# Substitutions at a helical interface on the SIRV coat protein

The surface covered by the binder is a helical face of the coat protein of SIRV, a rod-shaped virus that infects hyperthermophilic archaea. Much of it is nonpolar, with aromatic, methionine, leucine and alanine side chains, and one flank carries lysine and arginine. A 77-residue minibinder lies across this face. All the structures here are predicted, and the binding outcomes are likewise computed estimates that no experiment has tested.

Target, SIRV coat protein: MQTNVPKFTAVAEQVSAVLSQYGITGPNRAIYQGFGLKVARALNRLGGGPALVNMINGLKAYYISAFNANPTVLDAVTDIITGSPTGYVSGGSGHHHHHH

Starting minibinder: MKLVKVMKKTLRKLKSSKVSDEAIQFAKVEFLKDAIKNLENPDYEVTKSDKIMFKKFANSLGDDELKELIKKEIKKL

Folding the sequences together gives this model.
Amino acid sequence: MQTNVPKFTAVAEQVSAVLSQYGITGPNRAIYQGFGLKVARALNRLGGGPALVNMINGLKAYYISAFNANPTVLDAVTDIITGSPTGYVSGGSGHHHHHH
Amino acid sequence: MKLVKVMKKTLRKLKSSKVSDEAIQFAKVEFLKDAIKNLENPDYEVTKSDKIMFKKFANSLGDDELKELIKKEIKKL
């Protein structure tokens, strides 16, 4: 199979839900949709474990630096795409909020 | 189409240079692959948010020549 077209449907819906929850509108939505796609591809390629965590942390750092992304939103996008963490979905921001 | 040619040139240069930061290399390469695929699709319309993303991507490049070429072609859209 020779298609390079990204699989947008499920990833795009998951990211959109996060963006709506955080009130992200306009052109900034494209930042997070792009990030989410890279997370999904990294998950598919690496499966999990420390290699995935390192890749996702690097992706977060790049999107913060290059695209001025909000780290909290990047964490939320990571969480929804990876589902239950393959150990290390999020850097731990907001853990005490309404968890119970 | 000229923007897609500059992005292909950028992709080729990134792959041959082998940047040591694996996550940054992955992010840039995947961004370029997606951009090229979309720009080659005749049904794809470049949005205002796409132009902003392309400009920010260009600014993240260390190569001033490629940065300016990408920005120049964005203006033609």
């Amino acid at each position: 199979m020779q298609t390079n077209v990204p699989k947008f449907t499920a990833v795009a819906e998951q990211v959109s839900a996060v963006l709506s929850q955080y009130g992200i509108t306009g052109p900034n939505r494209a930042i997070y949709q792009g990030f989410g796609l890279k997370v999904a591809r990294a998950l598919n390629r690496l499966g999990g474990g420390p290699a995935l965590v390192n890749m996702i942390n690097g992706l977060k750092a790049y999107y913060i630096s290059a695209f001025n992304a909000n780290p909290t939103v990047l964490d939320a996008v990571t969480d929804i795409i990876t589902g239950s963490p393959t150990g290390y979905v999020s850097g731990g921001s907001g853990h005490h909020h309404h968890h119970h | 189409m000229k923007l897609v040619k500059v992005m292909k040139k950028t992709l080729r240069k990134l792959k041959s240079s082998k940047v040591s930061d694996e996550a940054i290399q992955f992010a840039k390469v995947e961004f370029l692959k997606d951009a090229i695929k979309n720009l080659e699709n005749p049904d794809y319309e470049v949005t205002k948010s796409d132009k902003i993303m392309f400009k920010k991507f260009a600014n993240s490049l260390g190569d001033d020549e490629l940065k300016e070429l990408i920005k120049k072609e964005i203006k033609k859209l």

On the target, the site runs from Pro27, Ala30 and Ile31 through the basic flank of Lys38, Arg41 and Arg45 to Met55, Gly58, Leu59, Tyr62 and Phe67. The binder meets it with its second and third helices. In helix 2, Glu22 and Ala23 lie against target Met55, Ile24, Ala27 and Lys28 against Tyr62, and Phe26 against a broad patch between Lys38 and Leu59, while Glu30 and Asp34 form salt bridges on the basic flank. In helix 3, Ser49, Met53, Lys56 and Ser60 follow the target from Pro27 to Phe67 and Tyr62. Each mutant below is compared with the incumbent, the best design up to that point.

## Aspartate for Ser49 with methionine for Lys56

The first mutant places aspartate at Ser49 and methionine at Lys56, both in helix 3. In the incumbent, Ser49 touches target Pro27 and Lys56 lies along Phe67. The complex between the target and the double variant is predicted to bind less tightly than the incumbent, which stays unchanged. Asp49 still reaches Pro27, and Met56 touches Ile31 as well as Phe67, so lost contact does not explain the result. The pair leaves the two swaps unseparated.

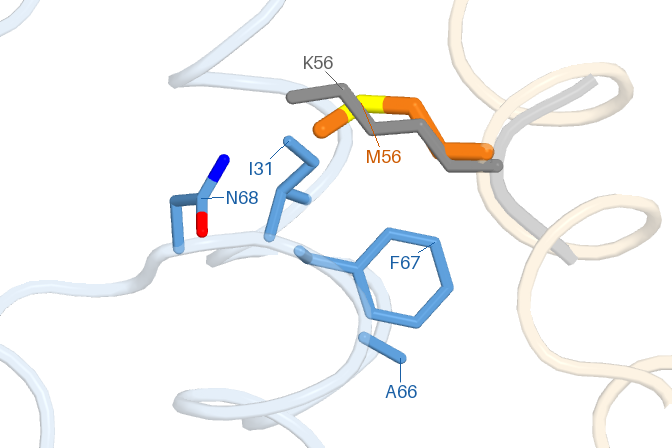
Methionine (orange) in place of the binder's Lys56 (gray), with target residues Ile31, Ala66, Phe67 and Asn68 in blue. These views use one predicted model apiece and draw its polar contacts as dashes; only those that persist from model to model count as bonds in the text.

## Leucine for Glu22 with glutamine for Ala23

Here leucine replaces Glu22 and glutamine replaces Ala23, neighbors in helix 2. Glu22 lies against target Met55, and Ala23 against Met55 and Gly58. When the two swaps are modeled together, the complex with the target is strongly destabilized by prediction, and the incumbent is kept. No dependable arrangement emerges, so new contacts cannot be read. Glutamine is much larger than alanine and may crowd this close approach, though the leucine could equally be responsible.

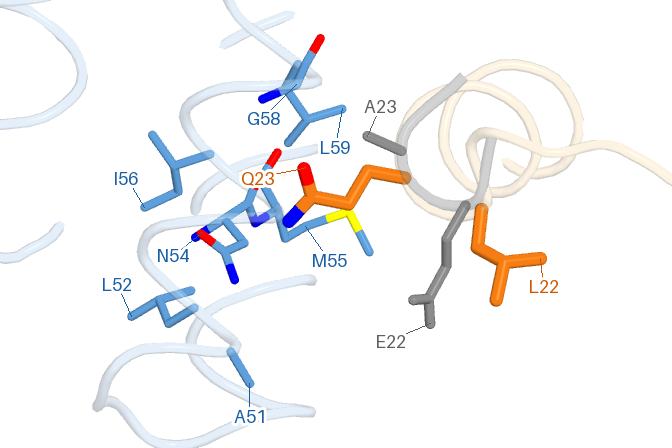
Leucine for Glu22 and glutamine for Ala23, laid onto the earlier design's pose, near target residues Met55, Gly58 and Leu59.

## Aspartate for Ser49

This mutant carries aspartate in place of Ser49 alone, again where the serine meets target Pro27. The variant's predicted affinity for the target decreases, and the incumbent stands. Asp49 touches Gly26 as well as Pro27, while Met53, farther along helix 3, loses its contact with Phe67. A likely reason is that a charged carboxylate gains little beside nonpolar proline.

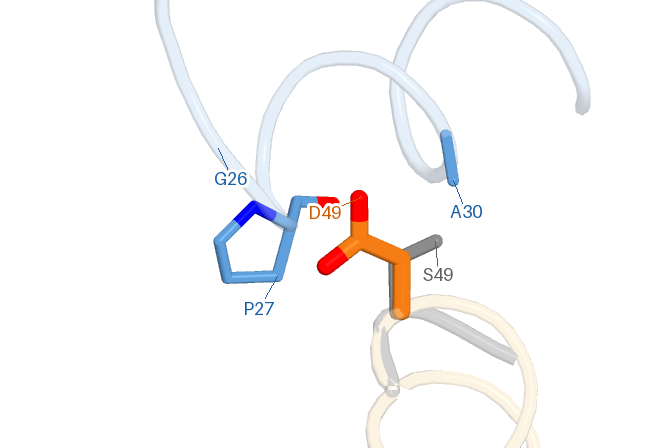
Aspartate in place of Ser49, with target residues Gly26, Pro27 and Ala30.

## Aspartate for Glu22 with tyrosine for Ser60

Aspartate now replaces Glu22 in helix 2, and tyrosine replaces Ser60 in helix 3. Glu22 rests on target Met55; Ser60 both hydrogen-bonds to Tyr62 and lies against it. The complex between the target and this variant is predicted to bind far less tightly than the incumbent, which is retained. The model gives no trustworthy placement for either new residue. Tyrosine's bulk may not fit where small serine sits, but the shorter acid at position 22 changes at the same time.

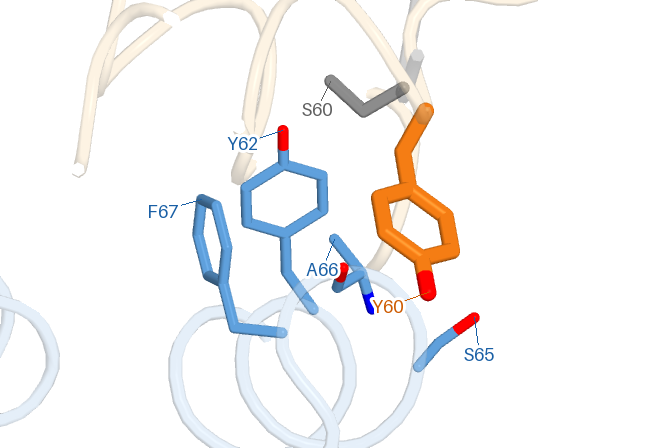
Tyrosine in place of Ser60, with target residues Tyr62, Ser65, Ala66 and Phe67.

## Tyrosine for Phe57

Tyrosine replaces Phe57 in helix 3, a residue that only grazes target Tyr62 and Phe67. When this swap is modeled, the complex with the target is destabilized by prediction, and the incumbent remains. Tyr57 grazes the same two residues. Elsewhere, Phe26 loses contact with Lys38 and Arg41, and Ser49 loses Pro27. The added hydroxyl may suit this mostly nonpolar setting poorly, but its link to those distant losses is unclear.

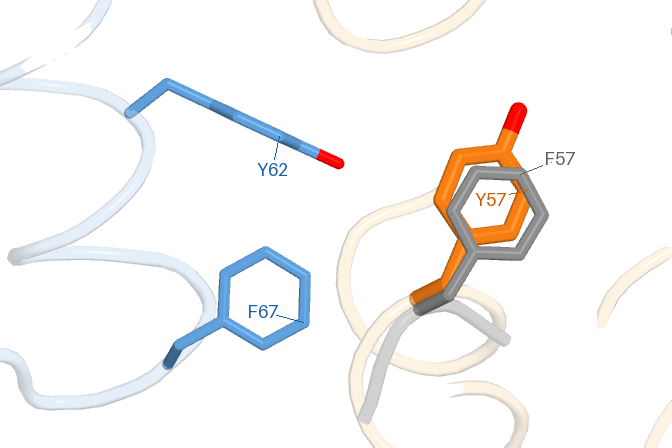
Tyrosine in place of Phe57, near target residues Tyr62 and Phe67.

## Alanine for Gln25 with arginine for Met53

Alanine replaces Gln25, which has no steady contact with the target, and arginine replaces Met53, which lies against target Ala30, Ile31 and Phe67. The variant's predicted affinity for the target decreases sharply, so neither swap is carried forward. The new interface is not resolved with confidence. Arginine's charge is a plausible burden among those nonpolar residues, although the pair does not isolate its effect.

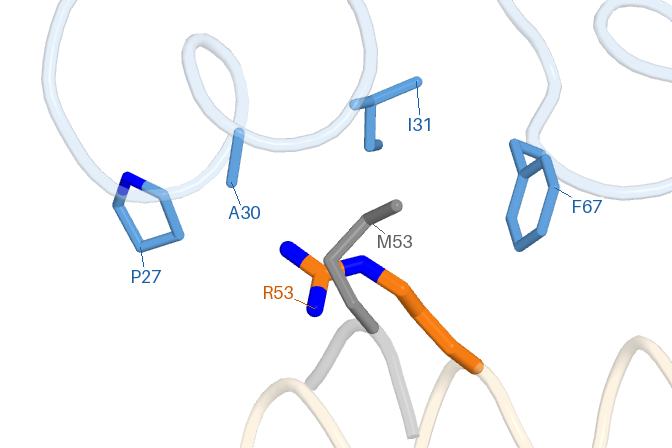
Arginine in place of Met53, with target residues Pro27, Ala30, Ile31 and Phe67.

## Threonine for Ser49 with methionine for Phe57

This mutant pairs threonine at Ser49, beside target Pro27, with methionine at Phe57, at the margin of Tyr62 and Phe67. The complex between the target and the double variant is predicted to bind less tightly than the incumbent, which holds its place. Both new residues keep the old contacts. In helix 2, however, Glu22 loses Met55, and Phe26 loses Lys38 and Arg41. The contacts show where the interface weakens, but not which swap is responsible.

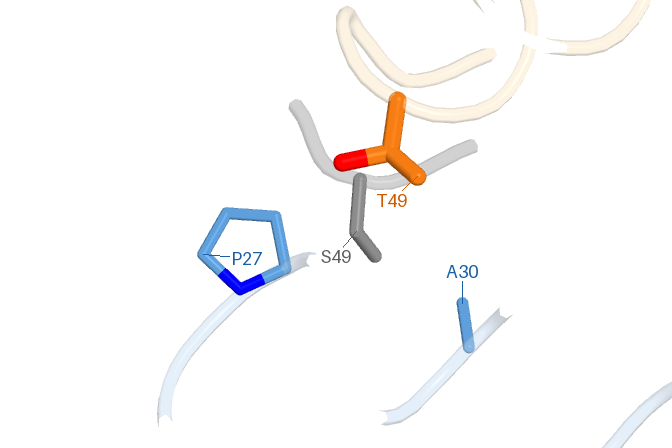
Threonine in place of Ser49, with target residues Pro27 and Ala30.

## Histidine for Glu30 with glutamate for Asp34

Both swaps fall on the acidic side of helix 2. Histidine replaces Glu30, which touches target Lys38 and forms a salt bridge with Arg41; glutamate replaces Asp34, which forms salt bridges with both basic residues. When the pair is modeled, the complex with the target is predicted to be strongly destabilized, and the incumbent is kept. No reliable contacts can be assigned. Histidine removes a negative charge facing a basic flank, a likely cost, whereas glutamate keeps its charge but is longer. Their separate effects remain unknown.

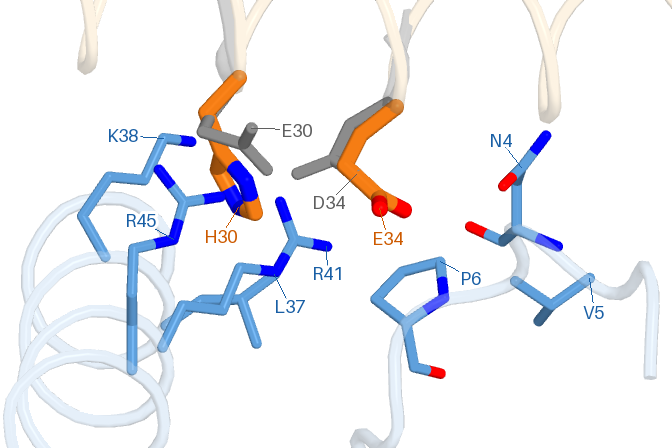
Histidine for Glu30 and glutamate for Asp34, laid onto the earlier design's pose, near target residues Lys38, Arg41 and Arg45.

## Glutamate for Lys5 with valine for Ile24

Glutamate replaces Lys5 in helix 1, away from any steady target contact, and valine replaces Ile24 in helix 2, which lies against target Tyr62. The variant's affinity for the target is predicted to increase, and both swaps enter the incumbent. Val24 keeps the contact with Tyr62, and Glu5 still makes none. A slightly smaller nonpolar side chain evidently remains compatible with the tyrosine, but the contacts do not explain the gain or divide it between the swaps.

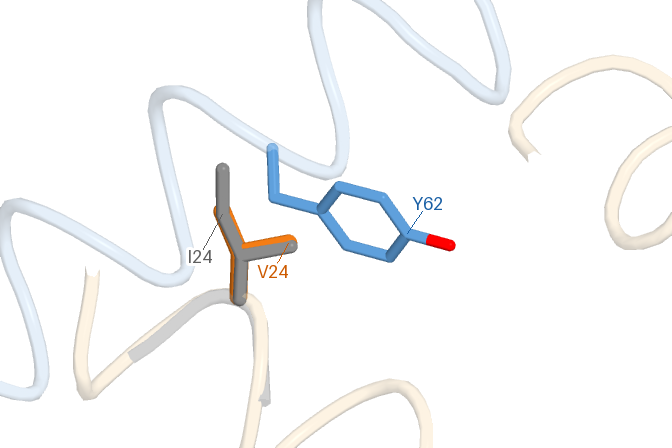
Valine in place of Ile24, beside target residue Tyr62.

## Aspartate for Ser49 with methionine for Lys56, in the Glu5/Val24 background

The first pair of swaps is now made in the new incumbent, where Ser49 only skims target Pro27 and Ala30 and Lys56 still lies against Phe67. The complex between the target and this variant is predicted to bind far less tightly than the incumbent, which does not change. This time the model offers no dependable pose. Losing the lysine's positive charge and adding a negative one may both count against the mutant, but the pair cannot apportion the effect.

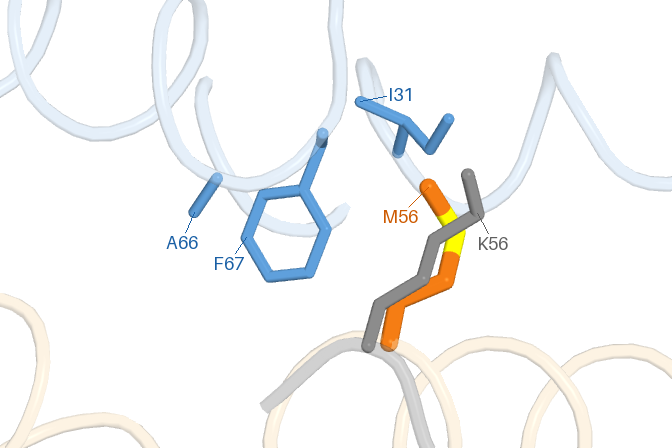
Methionine in place of Lys56, with target residues Ile31, Ala66 and Phe67.

## Aspartate for Ser49, in the Glu5/Val24 background

Aspartate alone replaces Ser49, which has light contact with target Pro27 and Ala30. When this swap is modeled, the complex with the target is destabilized by prediction, and the incumbent stays. Asp49 presses more firmly on Pro27, yet this brings no predicted benefit. As before, an acid beside proline is probably a poor chemical match.

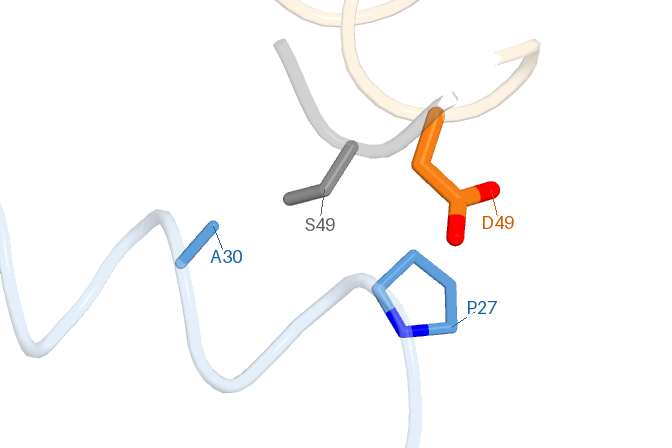
Aspartate in place of Ser49, with target residues Pro27 and Ala30.

## Valine for Ala27 with asparagine for Lys37

Valine replaces Ala27, which lies against target Tyr62, and asparagine replaces Lys37, which has no steady target contact in this incumbent. Both positions are in helix 2. The variant's predicted affinity for the target falls greatly, and the incumbent is retained. The interface is too uncertain to interpret. Valine's extra bulk may disturb the approach to Tyr62, but the asparagine swap is not excluded as a cause.

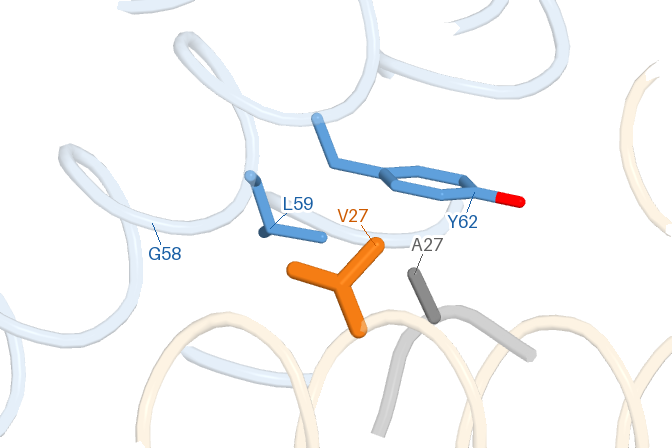
Valine in place of Ala27, with target residues Gly58, Leu59 and Tyr62.

## Tyrosine for Phe57, in the Glu5/Val24 background

Tyrosine again replaces Phe57, at the edge of target Tyr62 and Phe67. The complex between the target and the variant is predicted to bind less tightly than the incumbent, so phenylalanine stays. Tyr57 keeps the same slight contacts, and Glu30 even gains a salt bridge with Arg45. That extra bridge does not rescue the prediction. The added polarity remains a possible reason, without direct support from the contacts.

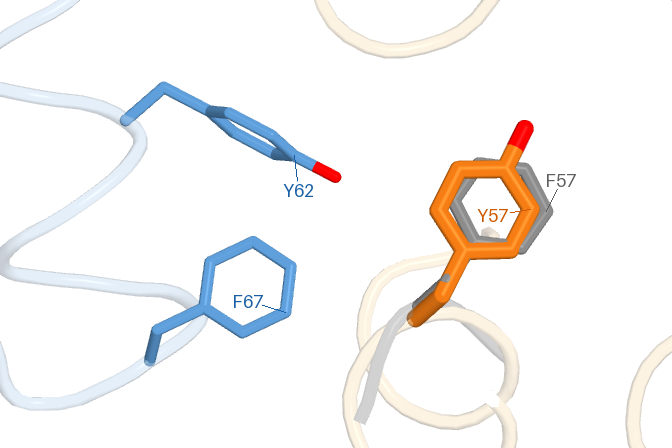
Tyrosine in place of Phe57, near target residues Tyr62 and Phe67.

## Glycine for Ala23

Glycine replaces Ala23 in helix 2, where the alanine lies against target Met55 and Gly58. When this swap is modeled, the complex with the target is stabilized by prediction, and Gly23 joins Glu5 and Val24 in the incumbent. Gly23 itself has only light contact with Met55, Gly58 and Leu59, but neighboring Val24 gains Gly58. Met53 loses Ala30. Removing a methyl group probably eases the fit here.

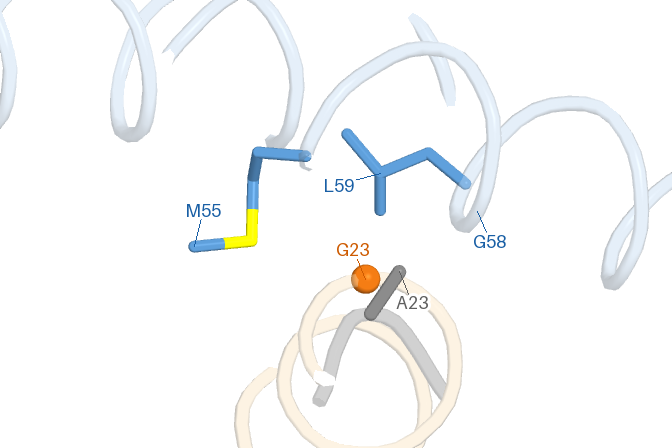
Glycine in place of Ala23, with target residues Met55, Gly58 and Leu59.

## Lysine for Glu22 with alanine for Lys28

Lysine replaces Glu22, which lies against target Met55, and alanine replaces Lys28, which lies against Tyr62. The variant's predicted affinity for the target drops markedly, leaving the incumbent in place. Lys22 makes only slight contact with Met55. Ala28 still touches Tyr62, while Ser60 trades its packing against Tyr62 for Ala66. The weakened contact at position 22 may contribute, but the swaps are not separated.

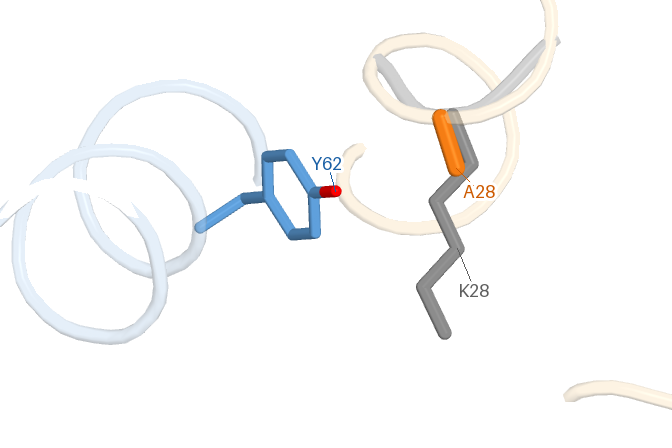
Alanine in place of Lys28, beside target residue Tyr62.

## Methionine for Lys56

Methionine alone now replaces Lys56, which lies along target Phe67. The complex between the target and this variant is predicted to bind far less tightly than the incumbent, and lysine is kept. No confident placement is available for Met56. Since methionine is also long and flexible, the loss of positive charge is the likelier reason.

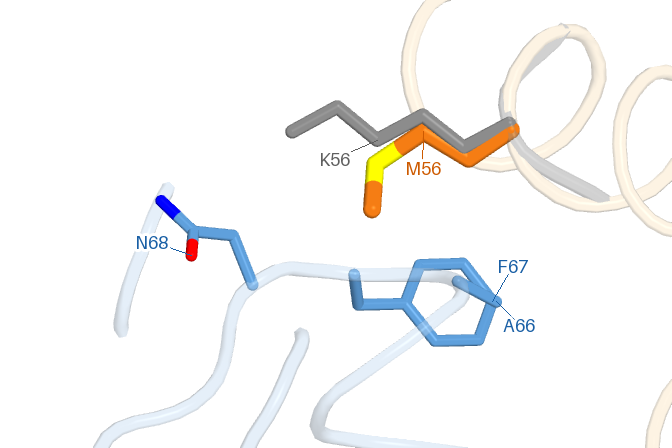
Methionine in place of Lys56, laid onto the earlier design's pose, with target residues Ala66, Phe67 and Asn68.

## Glutamate for Phe26

Glutamate replaces Phe26 in helix 2, whose ring spans target Lys38, Arg41, Ala42, Met55 and Leu59. When this swap is modeled, the complex with the target is strongly destabilized by prediction, and the incumbent is unchanged. The resulting pose is not dependable. An acid could in principle suit Lys38 and Arg41, but it probably cannot replace the broad nonpolar surface that phenylalanine offers Ala42, Met55 and Leu59.

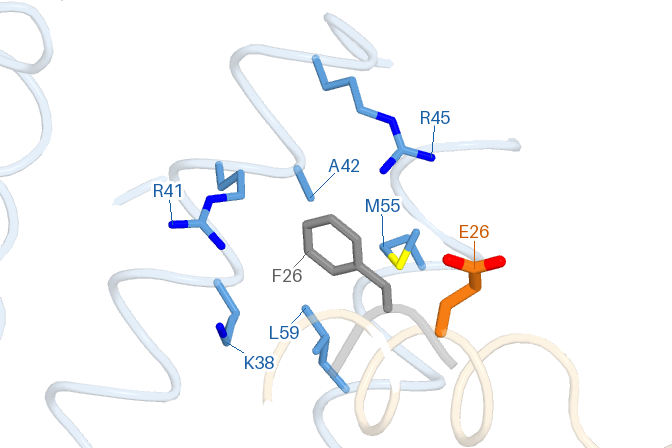
Glutamate in place of Phe26, with target residues Lys38, Arg41, Ala42, Arg45, Met55 and Leu59.

## Serine for Asp34

Serine replaces Asp34 in helix 2, which forms a salt bridge with target Arg41. The variant's predicted affinity for the target decreases sharply, and aspartate remains in the incumbent. The model does not settle the new interface. Serine has no charge with which to pair with arginine, the most direct explanation.

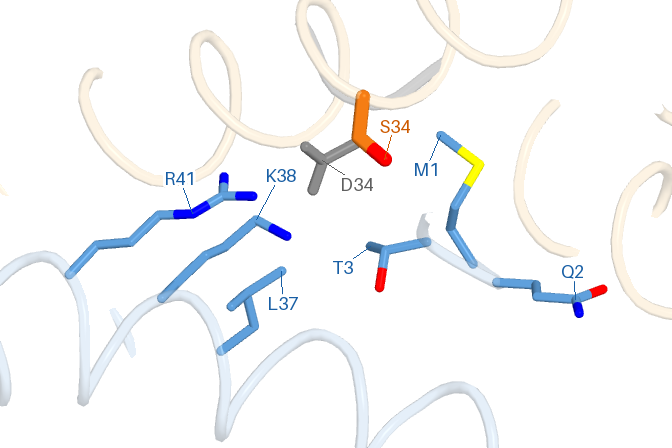
Serine in place of Asp34, laid onto the earlier design's pose, near target residues Leu37, Lys38 and Arg41.

## Arginine for Lys56

Arginine replaces Lys56, again at the contact with target Phe67. The complex between the target and this variant is predicted to bind about as tightly as the incumbent, so lysine is kept. Arg56 still lies against Phe67, and its side chain adds a hydrogen bond to that residue's backbone. Retained positive charge probably explains the tolerance; the additional bond brings no clear predicted gain.

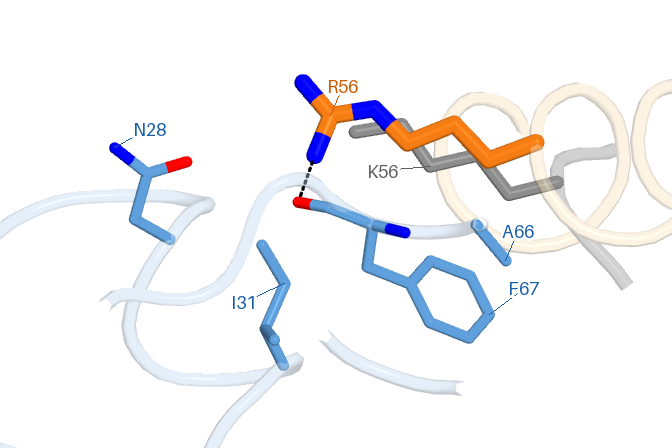
Arginine in place of Lys56, with target residues Asn28, Ile31, Ala66 and Phe67.

## The final design

The overall best design carries glutamate for Lys5, glycine for Ala23 and valine for Ile24, and is predicted to bind far more tightly than the starting minibinder.

Final minibinder: MKLVEVMKKTLRKLKSSKVSDEGVQFAKVEFLKDAIKNLENPDYEVTKSDKIMFKKFANSLGDDELKELIKKEIKKL

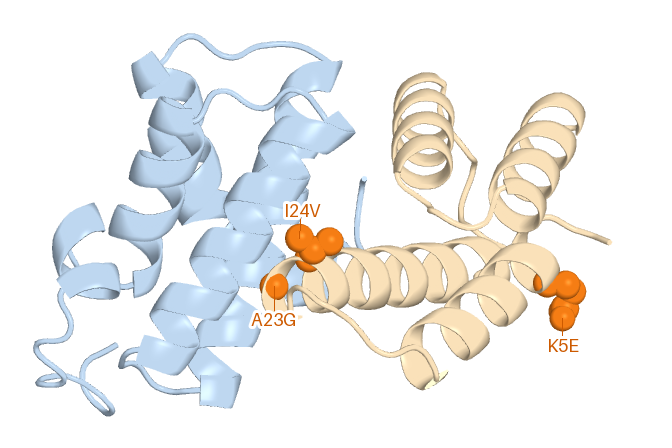
The whole final complex, with the target in pale blue, the binder in pale orange and the side chains that differ from the start as orange spheres.

## What this surface asks of a binder

The predictions favor a nonpolar helix 2 face with acids at its basic end. Phe26 is the broad aromatic contact for target Ala42, Met55 and Leu59, and glutamate is a poor substitute. Asp34 should keep its negative charge opposite Arg41. Glu30 makes a similar salt bridge, but its importance is less certain because histidine was tried there only alongside a change at Asp34.

Where helix 2 passes Met55 and Gly58, a very small residue is favored at position 23: glycine improves on alanine, while the failure of glutamine is clouded by its partner swap. Valine at position 24 suits Tyr62 and Gly58, though its own share of the gain is unresolved. Keeping Glu22, Ala27 and Lys28 is the cautious choice, since their replacements fare poorly only in pairs.

In helix 3, position 56 needs a long, positively charged side chain beside Phe67; lysine and arginine serve about equally, and methionine does not. Aspartate is best avoided at position 49 near Pro27, and tyrosine at position 57. Met53 suits the nonpolar contacts with Ile31 and Phe67, and Ser60 combines small size with a hydrogen bond to Tyr62, but the evidence against arginine and tyrosine at these respective positions comes only from paired swaps. Above all, the predictions favor matching each part of the surface: nonpolar bulk over its nonpolar center, negative charge toward Arg41, and little bulk where the helix passes Gly58.